The target was the VRR-NUC domain-containing protein from Rhodoplanes serenus.

Target sequence: MTARRSAMSETTMQQHVVKLLEAYGRPDIEWHHVPNGEHRAPRTAGRLKTLGTHAGVADLMLTIDGRSYAVELKTVTGRQSAAQQRWQERFERAGGLYFVARGLDQAIAVLTGIGAFRAGITIISAPDGSGVRTRLGAEAPAATRSPRAAGVPA

Starting minibinder sequence: MRHVLLVYEKASPAIPKDFKKQMTKYLKENDASDKEIKKYAKKLKKKLQKKYKQNFPVEVVIMYD

Folding the sequences together gives this model.
């Protein structure tokens, strides 16, 4: 019959993250969206590759207090592609801090933890009651990195 | 589906925790419209400010799937 698309899409999530950063973001940080995963004509894709476009770059890049952050936005069930995993590895080796956020709540938590929002602002979700497993279910597997970056580990 | 975000500036932990708990219960028990959610949040804000004798300038932001 019909499979409902009840989960927030990556595009919609990105739009909401942008609205939150515009409304509550620190004025002294840089952030931008990296357009990935869009269909491109082969000629355009080839040209961008010669200009240094890399596969798997995270959806959101931020510079905060001299540190480089990458935030990969995923649906609640989404997974990194192989290209994204390879890029994460290169980014972290270069000294960047990489996070995966599955769903809007994790995206807010990551952005809060890395200091993207103005001081004194707290954004919390009243958990929607739509899922019976809205509690502390499966967590991100890797160990949490810096206490200052109290975001969700990748 | 929608996400109800509670945005507030620095407050003692007790009042936002209580606010979130009651807002969560309300959302779970009611199929409320955006207008009804904002109206309830306004009433709850007044109730908890009186209970804790503390200002709590909370903003409710609603975002959709």
């Amino acid at each position: 019959m019909t499979a409902r698309r009840s989960a927030m899409s990556e595009t919609t999530m990105q739009q909401h993250v942008v609205k939150l950063l515009e409304a509550y973001g620190r004025p002294d940080i840089e952030w931008h969206h990296v357009p990935n995963g869009e269909h491109r004509a082969p000629r355009t894709a080839g040209r961008l590759k010669t200009l240094g476009t890399h596969a798997g770059v995270a959806d959101l890049m931020l510079t905060i207090d001299g540190r480089s952050y990458a935030v990969e936005l995923k649906t609640v069930t989404g997974r990194q592609s192989a290209a994204q995993q390879r890029w994460q590895e290169r980014f972290e080796r270069a000294g960047g801090l990489y996070f995966v956020a599955r769903g809007l709540d994790q995206a807010i938590a990551v952005l809060t933890g890395i200091g993207a929002f103005r001081a004194g602002i707290t954004i919390i979700s009243a958990p929607d009651g739509s899922g019976v497993r809205t509690r502390l279910g499966a967590e991100a597997p890797a160990a949490t990195r810096s206490p200052r970056a109290a975001g969700v580990p990748a | 589906m929608r996400h109800v975000l509670l945005v507030y500036e620095k407050a003692s932990p007790a009042i936002p925790k209580d606010f979130k708990k009651q807002m969560t219960k309300y959302l779970k028990e009611n199929d409320a419209s955006d207008k009804e959610i904002k109206k309830y949040a306004k009433k709850l804000k007044k109730k908890l400010q009186k209970k804790y004798k503390q200002n709590f300038p909370v903003e409710v932001v609603i975002m959709y799937d």

All structures and binding outcomes described here were predicted by computation, not measured.

The first design carried the replacement M63Q, and its predicted effect was strongly negative. In the starting binder, M63 on the second strand lay against target H16 and L20. With glutamine there, the binder could not be placed reliably on the target. The two side chains are similar in length, so the likely problem was a polar amide where a hydrophobic group had been.

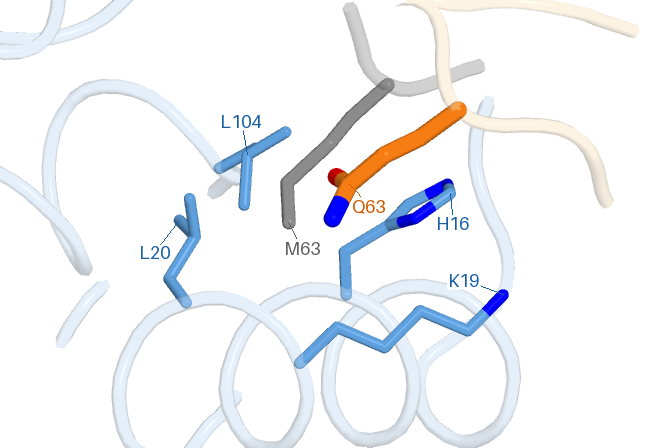
The M63Q site, with the old side chain in gray, the new one in orange, and target H16, K19, L20 and L104 in blue. Only one of the repeated predictions is pictured each time, with dashes for its possible hydrogen bonds; only those that persist from model to model count as bonds in the text.

H3I, in the binder's first strand, had a neutral predicted effect. Histidine and isoleucine both rested against target M8 and L104, and an added contact between binder V61 and target Y24 brought no evident benefit. The starting sequence remained the best design so far.

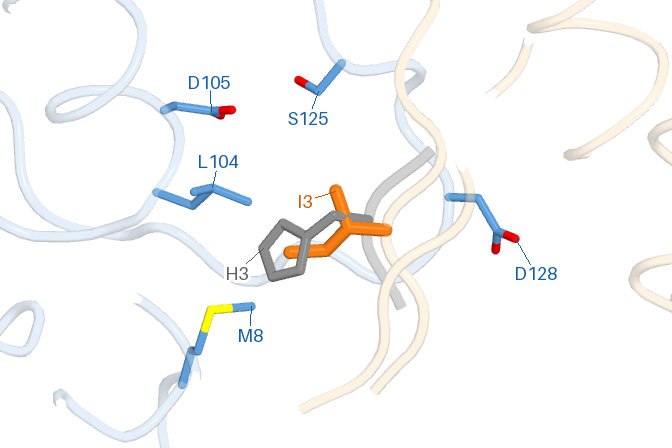
H3I beside target M8, L104, D105, S125 and D128.

For K10N the predicted effect was positive, and this became the best design so far. The residue sat in the loop after the first strand, where lysine and asparagine made the same backbone hydrogen bond to target G120. Asparagine readily adopts turn conformations and may have suited the loop, but the contacts did not explain the gain.

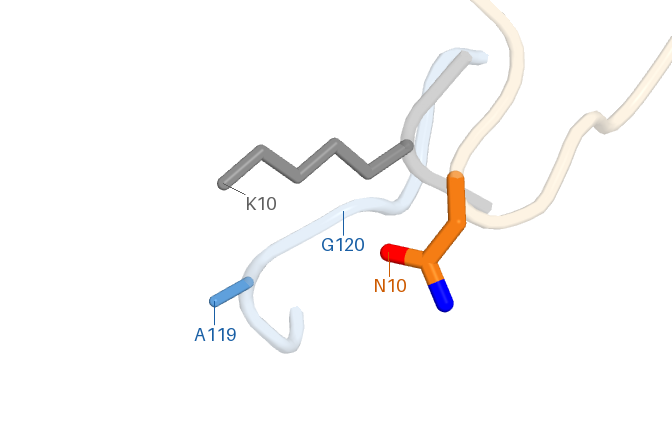
K10N near target A119 and G120, with the old binder laid onto the new pose.

Adding Y64Q to the K10N design had a large negative predicted effect. This second-strand residue kept its backbone hydrogen bond with target H16, so the contacts offered no explanation. The aromatic ring may have helped support the end of the strand, and tyrosine was retained.

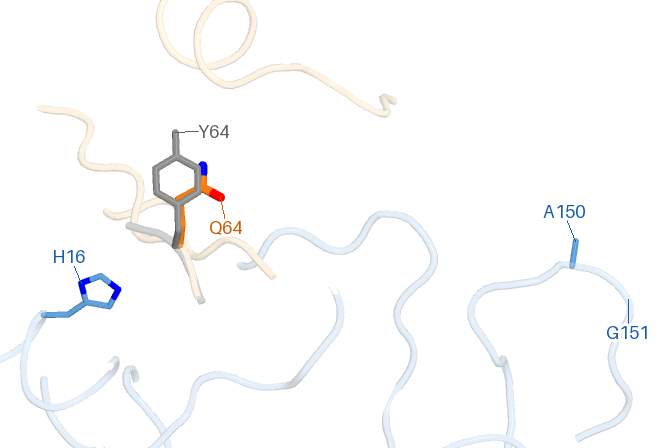
Y64Q with target H16, A150 and G151.

The predicted effect of Y8F, in the first strand, was strongly positive. Removing the hydroxyl preserved the backbone hydrogen bond to target T122 and the contact with target I124, although the residue no longer nestled against T122. Target D128 also lost a salt bridge with binder R2 and a contact with binder L27. A less polar ring may have suited I124, though no new contact accounted for the gain. The best design so far now carried K10N and Y8F.

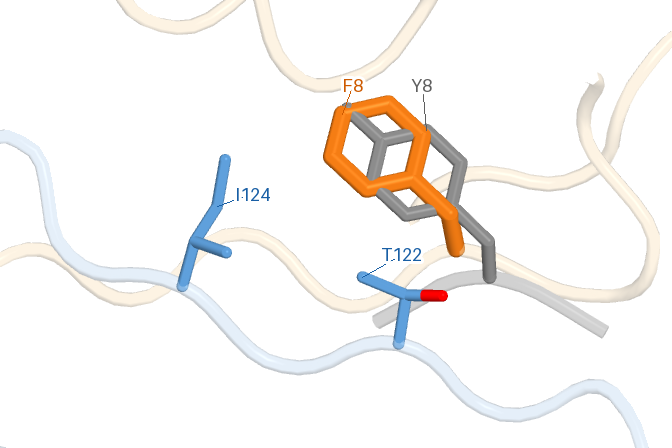
Y8F next to target T122 and I124.

On that background, L27S in the binder's first helix left the prediction essentially unchanged. Leucine had only grazed target A126, and serine only grazed target P127, so there was probably little to lose. Binder L6 and K20 picked up contacts with A126, but the replacement was not kept.

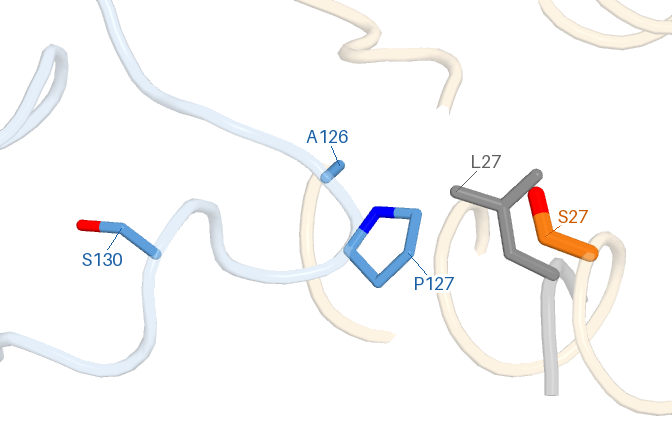
L27S in the vicinity of target A126, P127 and S130.

T24Y, in the same helix, was predicted to be neutral and was set aside. Both the small threonine and the large tyrosine leaned on target P127, and binder R2 regained its salt bridge with target D128. Aromatic rings often stack well on proline, but here the ring offered no apparent advantage.

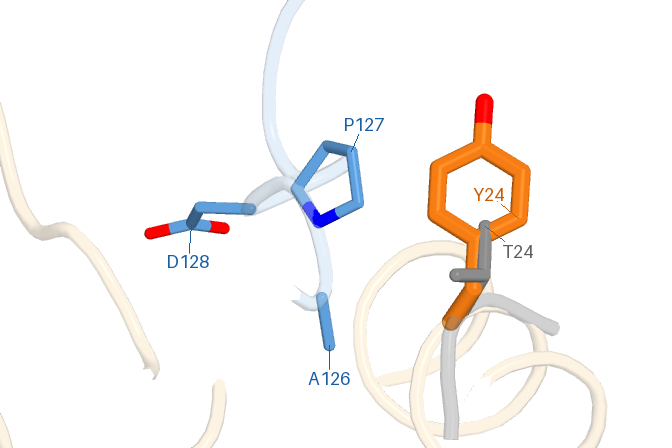
Binder replacement T24Y with target A126, P127 and D128.

At the binder's C-terminus, D65A made no appreciable difference to the prediction. Alanine met target M8 just as aspartate had, while binder H3 gained a contact with target L104. The side-chain carboxylate therefore seemed dispensable, although aspartate stayed in the best design so far.

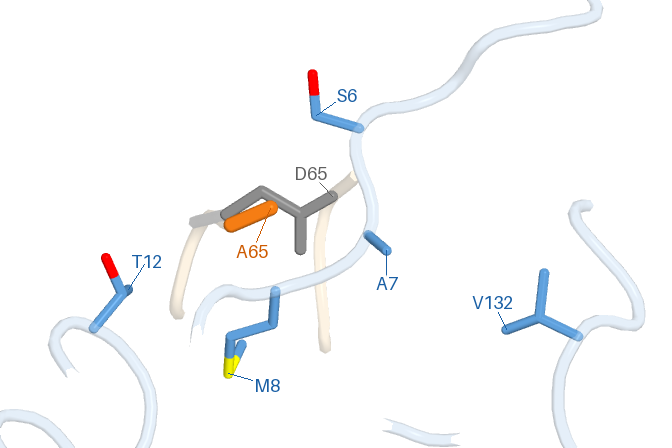
D65A among target S6, A7, M8, T12 and V132.

M63R had a strongly negative predicted effect and was discarded. Arginine still reached target H16, but it lost methionine's contact with target L20 and brought a positive charge close to target K19. Binder L5 also lost contact with target I123, while the salt bridge from binder R2 to target D128 returned. Together with M63Q, this suggested that the site favored a hydrophobic side chain, with charge repulsion a plausible extra cost for arginine.

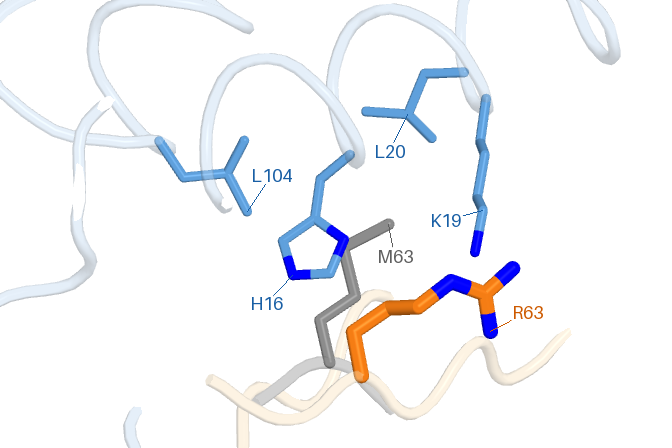
M63R alongside target H16, K19, L20 and L104.

With P16S in the first helix, the predicted effect was neutral, and proline stayed. It had rested on target T122, whereas serine just brushed target I124. Binder L6 shifted from target I124 to A126, binder H3 met target L104, and binder R2 paired with target D128. These small gains and losses may have offset one another.

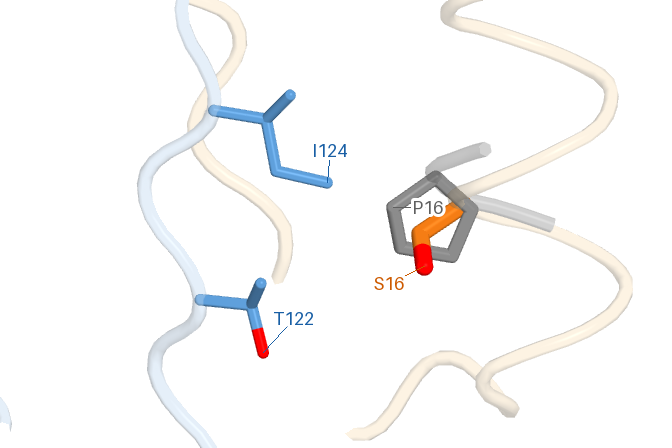
P16S shown with target T122 and I124.

Removing a charge from the first strand through E9Q had a negligible predicted effect. Glutamate had lain against target I121, while glutamine made only glancing contact with target G120 and I121. Binder R2 and L27 recovered their interactions with target D128, again without evident benefit, and the replacement was not carried forward.

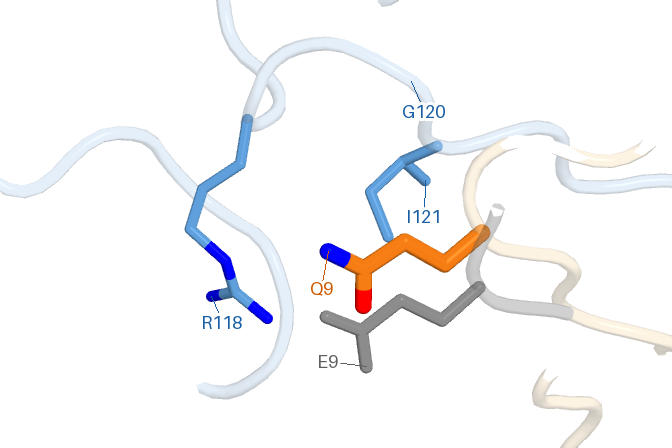
E9Q near target R118, G120 and I121.

The next design, L5P, showed a large negative predicted effect and was dropped. Leucine had reached from the first strand into a mostly hydrophobic patch formed by target L20, L104, I108, I123 and S125. Proline lost L20 and merely skimmed the rest, and a new contact between binder H3 and target L104 did not compensate. Proline also lacks a backbone NH and fits poorly in strands, so lost burial and a strained backbone could both have contributed.

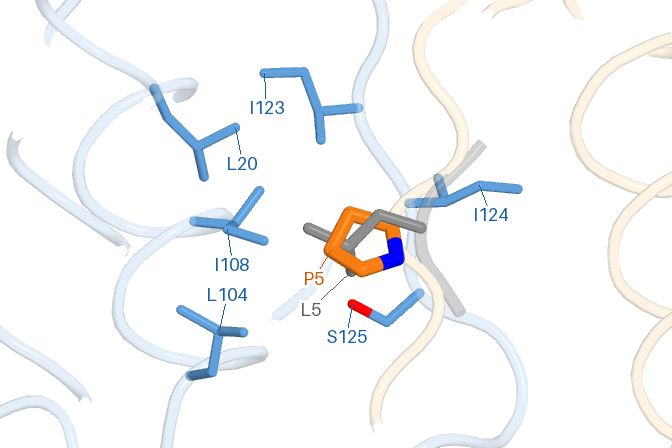
L5P with target L20, L104, I108, I123, I124 and S125.

L27D was neither positive nor negative in its predicted effect, so leucine remained. Its faint contact with target A126 gave way to an aspartate with no consistent partner on the target. As with L27S, the result suggested that this helix position contributed little to the interface.

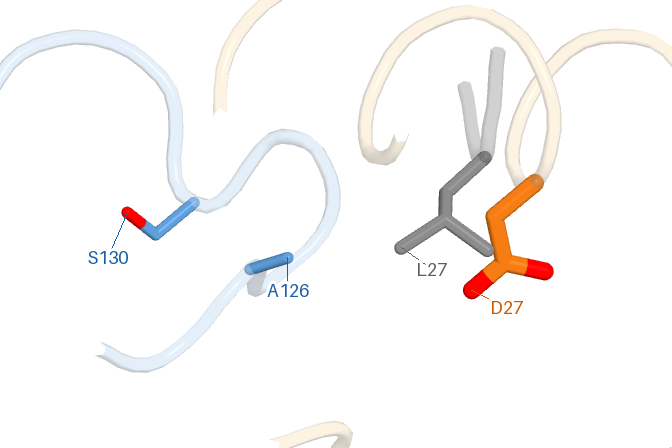
L27D shown with target A126 and S130.

At the N-terminus, M1H left the prediction about where it was. Methionine had been in marginal contact with target S130 and R133, and histidine settled against target S6 instead. A chain end exchanging one target loop for another probably provided little anchoring either way, and the replacement was not adopted.

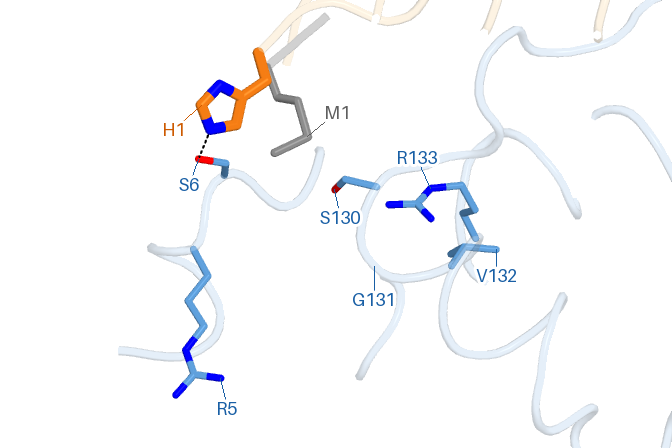
M1H amid target R5, S6, S130, G131, V132 and R133.

For V7E, in the first strand, the predicted effect was strongly negative. Valine had fitted against target Y24, I121 and I123, whereas the glutamate design yielded no dependable bound arrangement. Burying a carboxylate among aromatic and aliphatic groups is costly, which was the likely cause. Valine, whose branched side chain also favors strands, was retained.

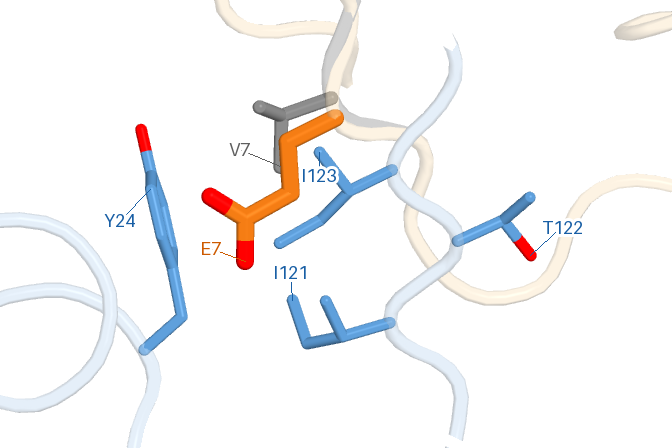
V7E with target Y24, I121, T122 and I123, the variant laid onto the earlier design's pose.

One position earlier, L6Y had a neutral predicted effect and was not kept. Tyrosine preserved both the backbone hydrogen bond and the side-chain contact with target I124, and it also reached target A126. The site apparently had room for a larger, mostly nonpolar group without rewarding the extra size.

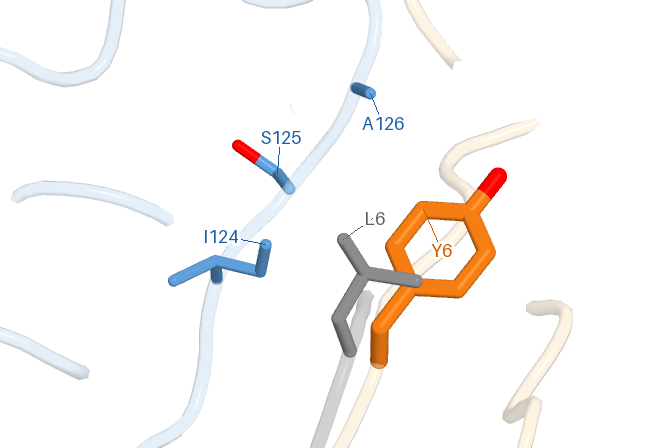
L6Y beside target I124, S125 and A126.

Y64W produced no notable predicted change, leaving tyrosine in place. The backbone hydrogen bond with target H16 persisted, as it had with glutamine. Since tryptophan was tolerated and glutamine was not, a large aromatic side chain seemed to matter, for reasons the target contacts did not reveal.

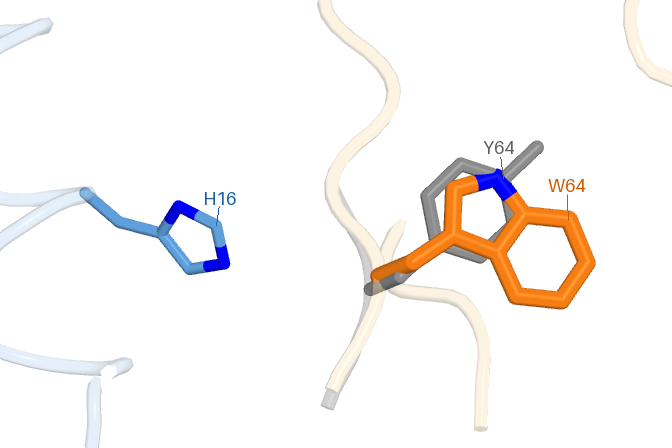
Y64W next to target H16.

A strongly negative predicted effect followed from L6D. Leucine had lain against target I124 and shared a backbone hydrogen bond with it, but with aspartate the binder's placement became uncertain. Given that tyrosine was accepted, the position appeared to need nonpolar bulk. Aspartate is short, charged and a poor strand former, and it was not retained.

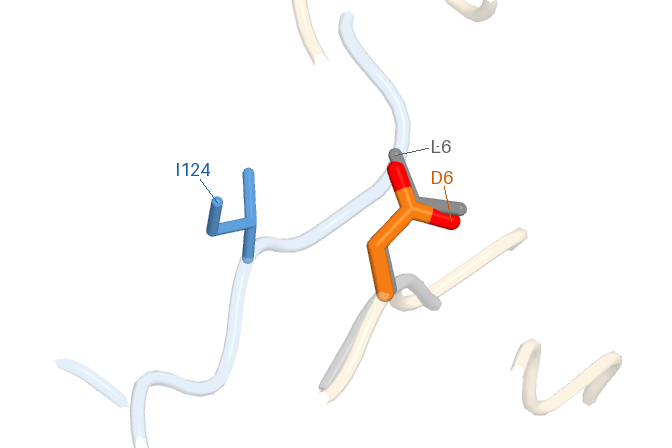
L6D shown with target I124.

R2V, at the start of the first strand, was neutral in its predicted effect and was not adopted. Arginine had no lasting target contact in the best design so far, while valine formed a backbone hydrogen bond with target V132 and sat against V132 and T134. Binder M1, H3 and L27 also gained contacts with target R133, G131 and V132, respectively. A broader interface thus did not by itself improve the prediction.

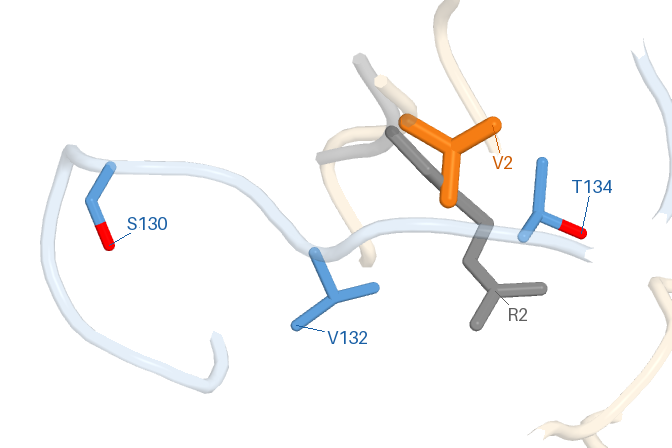
R2V near target S130, V132 and T134.

The best design overall carried K10N and Y8F. Their combined predicted effect relative to the start was strongly positive, and the interface was modelled with confidence.

Final sequence: MRHVLLVFENASPAIPKDFKKQMTKYLKENDASDKEIKKYAKKLKKKLQKKYKQNFPVEVVIMYD

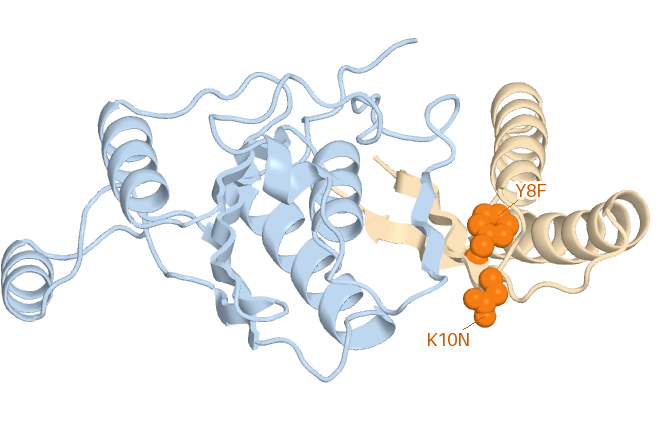
The whole final complex, with the target in pale blue, the binder in pale orange, and the replaced side chains F8 and N10 as orange spheres.

Taken together, the predictions favored a binder that paired a strand with target I121 to S125, held by backbone hydrogen bonds from binder V4, L6, F8 and N10 to target A126, I124, T122 and G120, respectively. Along that strand they favored hydrophobic side chains: leucine at position 5 for the patch around target L20, L104 and I108, valine at 7 for target Y24, I121 and I123, and leucine or tyrosine at 6 for target I124. Phenylalanine was preferred to tyrosine at 8, and asparagine to lysine at 10.

On the second strand, the predictions favored methionine at 63 against target H16 and L20, and an aromatic residue at 64. The hydrogen bond from binder E59 to target Y24 was present but untested. Binder positions 1, 2, 3, 9, 16, 24, 27 and 65 tolerated the replacements tried without benefiting from them. The changes to avoid were proline at 5, acidic residues at 6 or 7, glutamine at 63 or 64, and a positive charge at 63 beside target K19.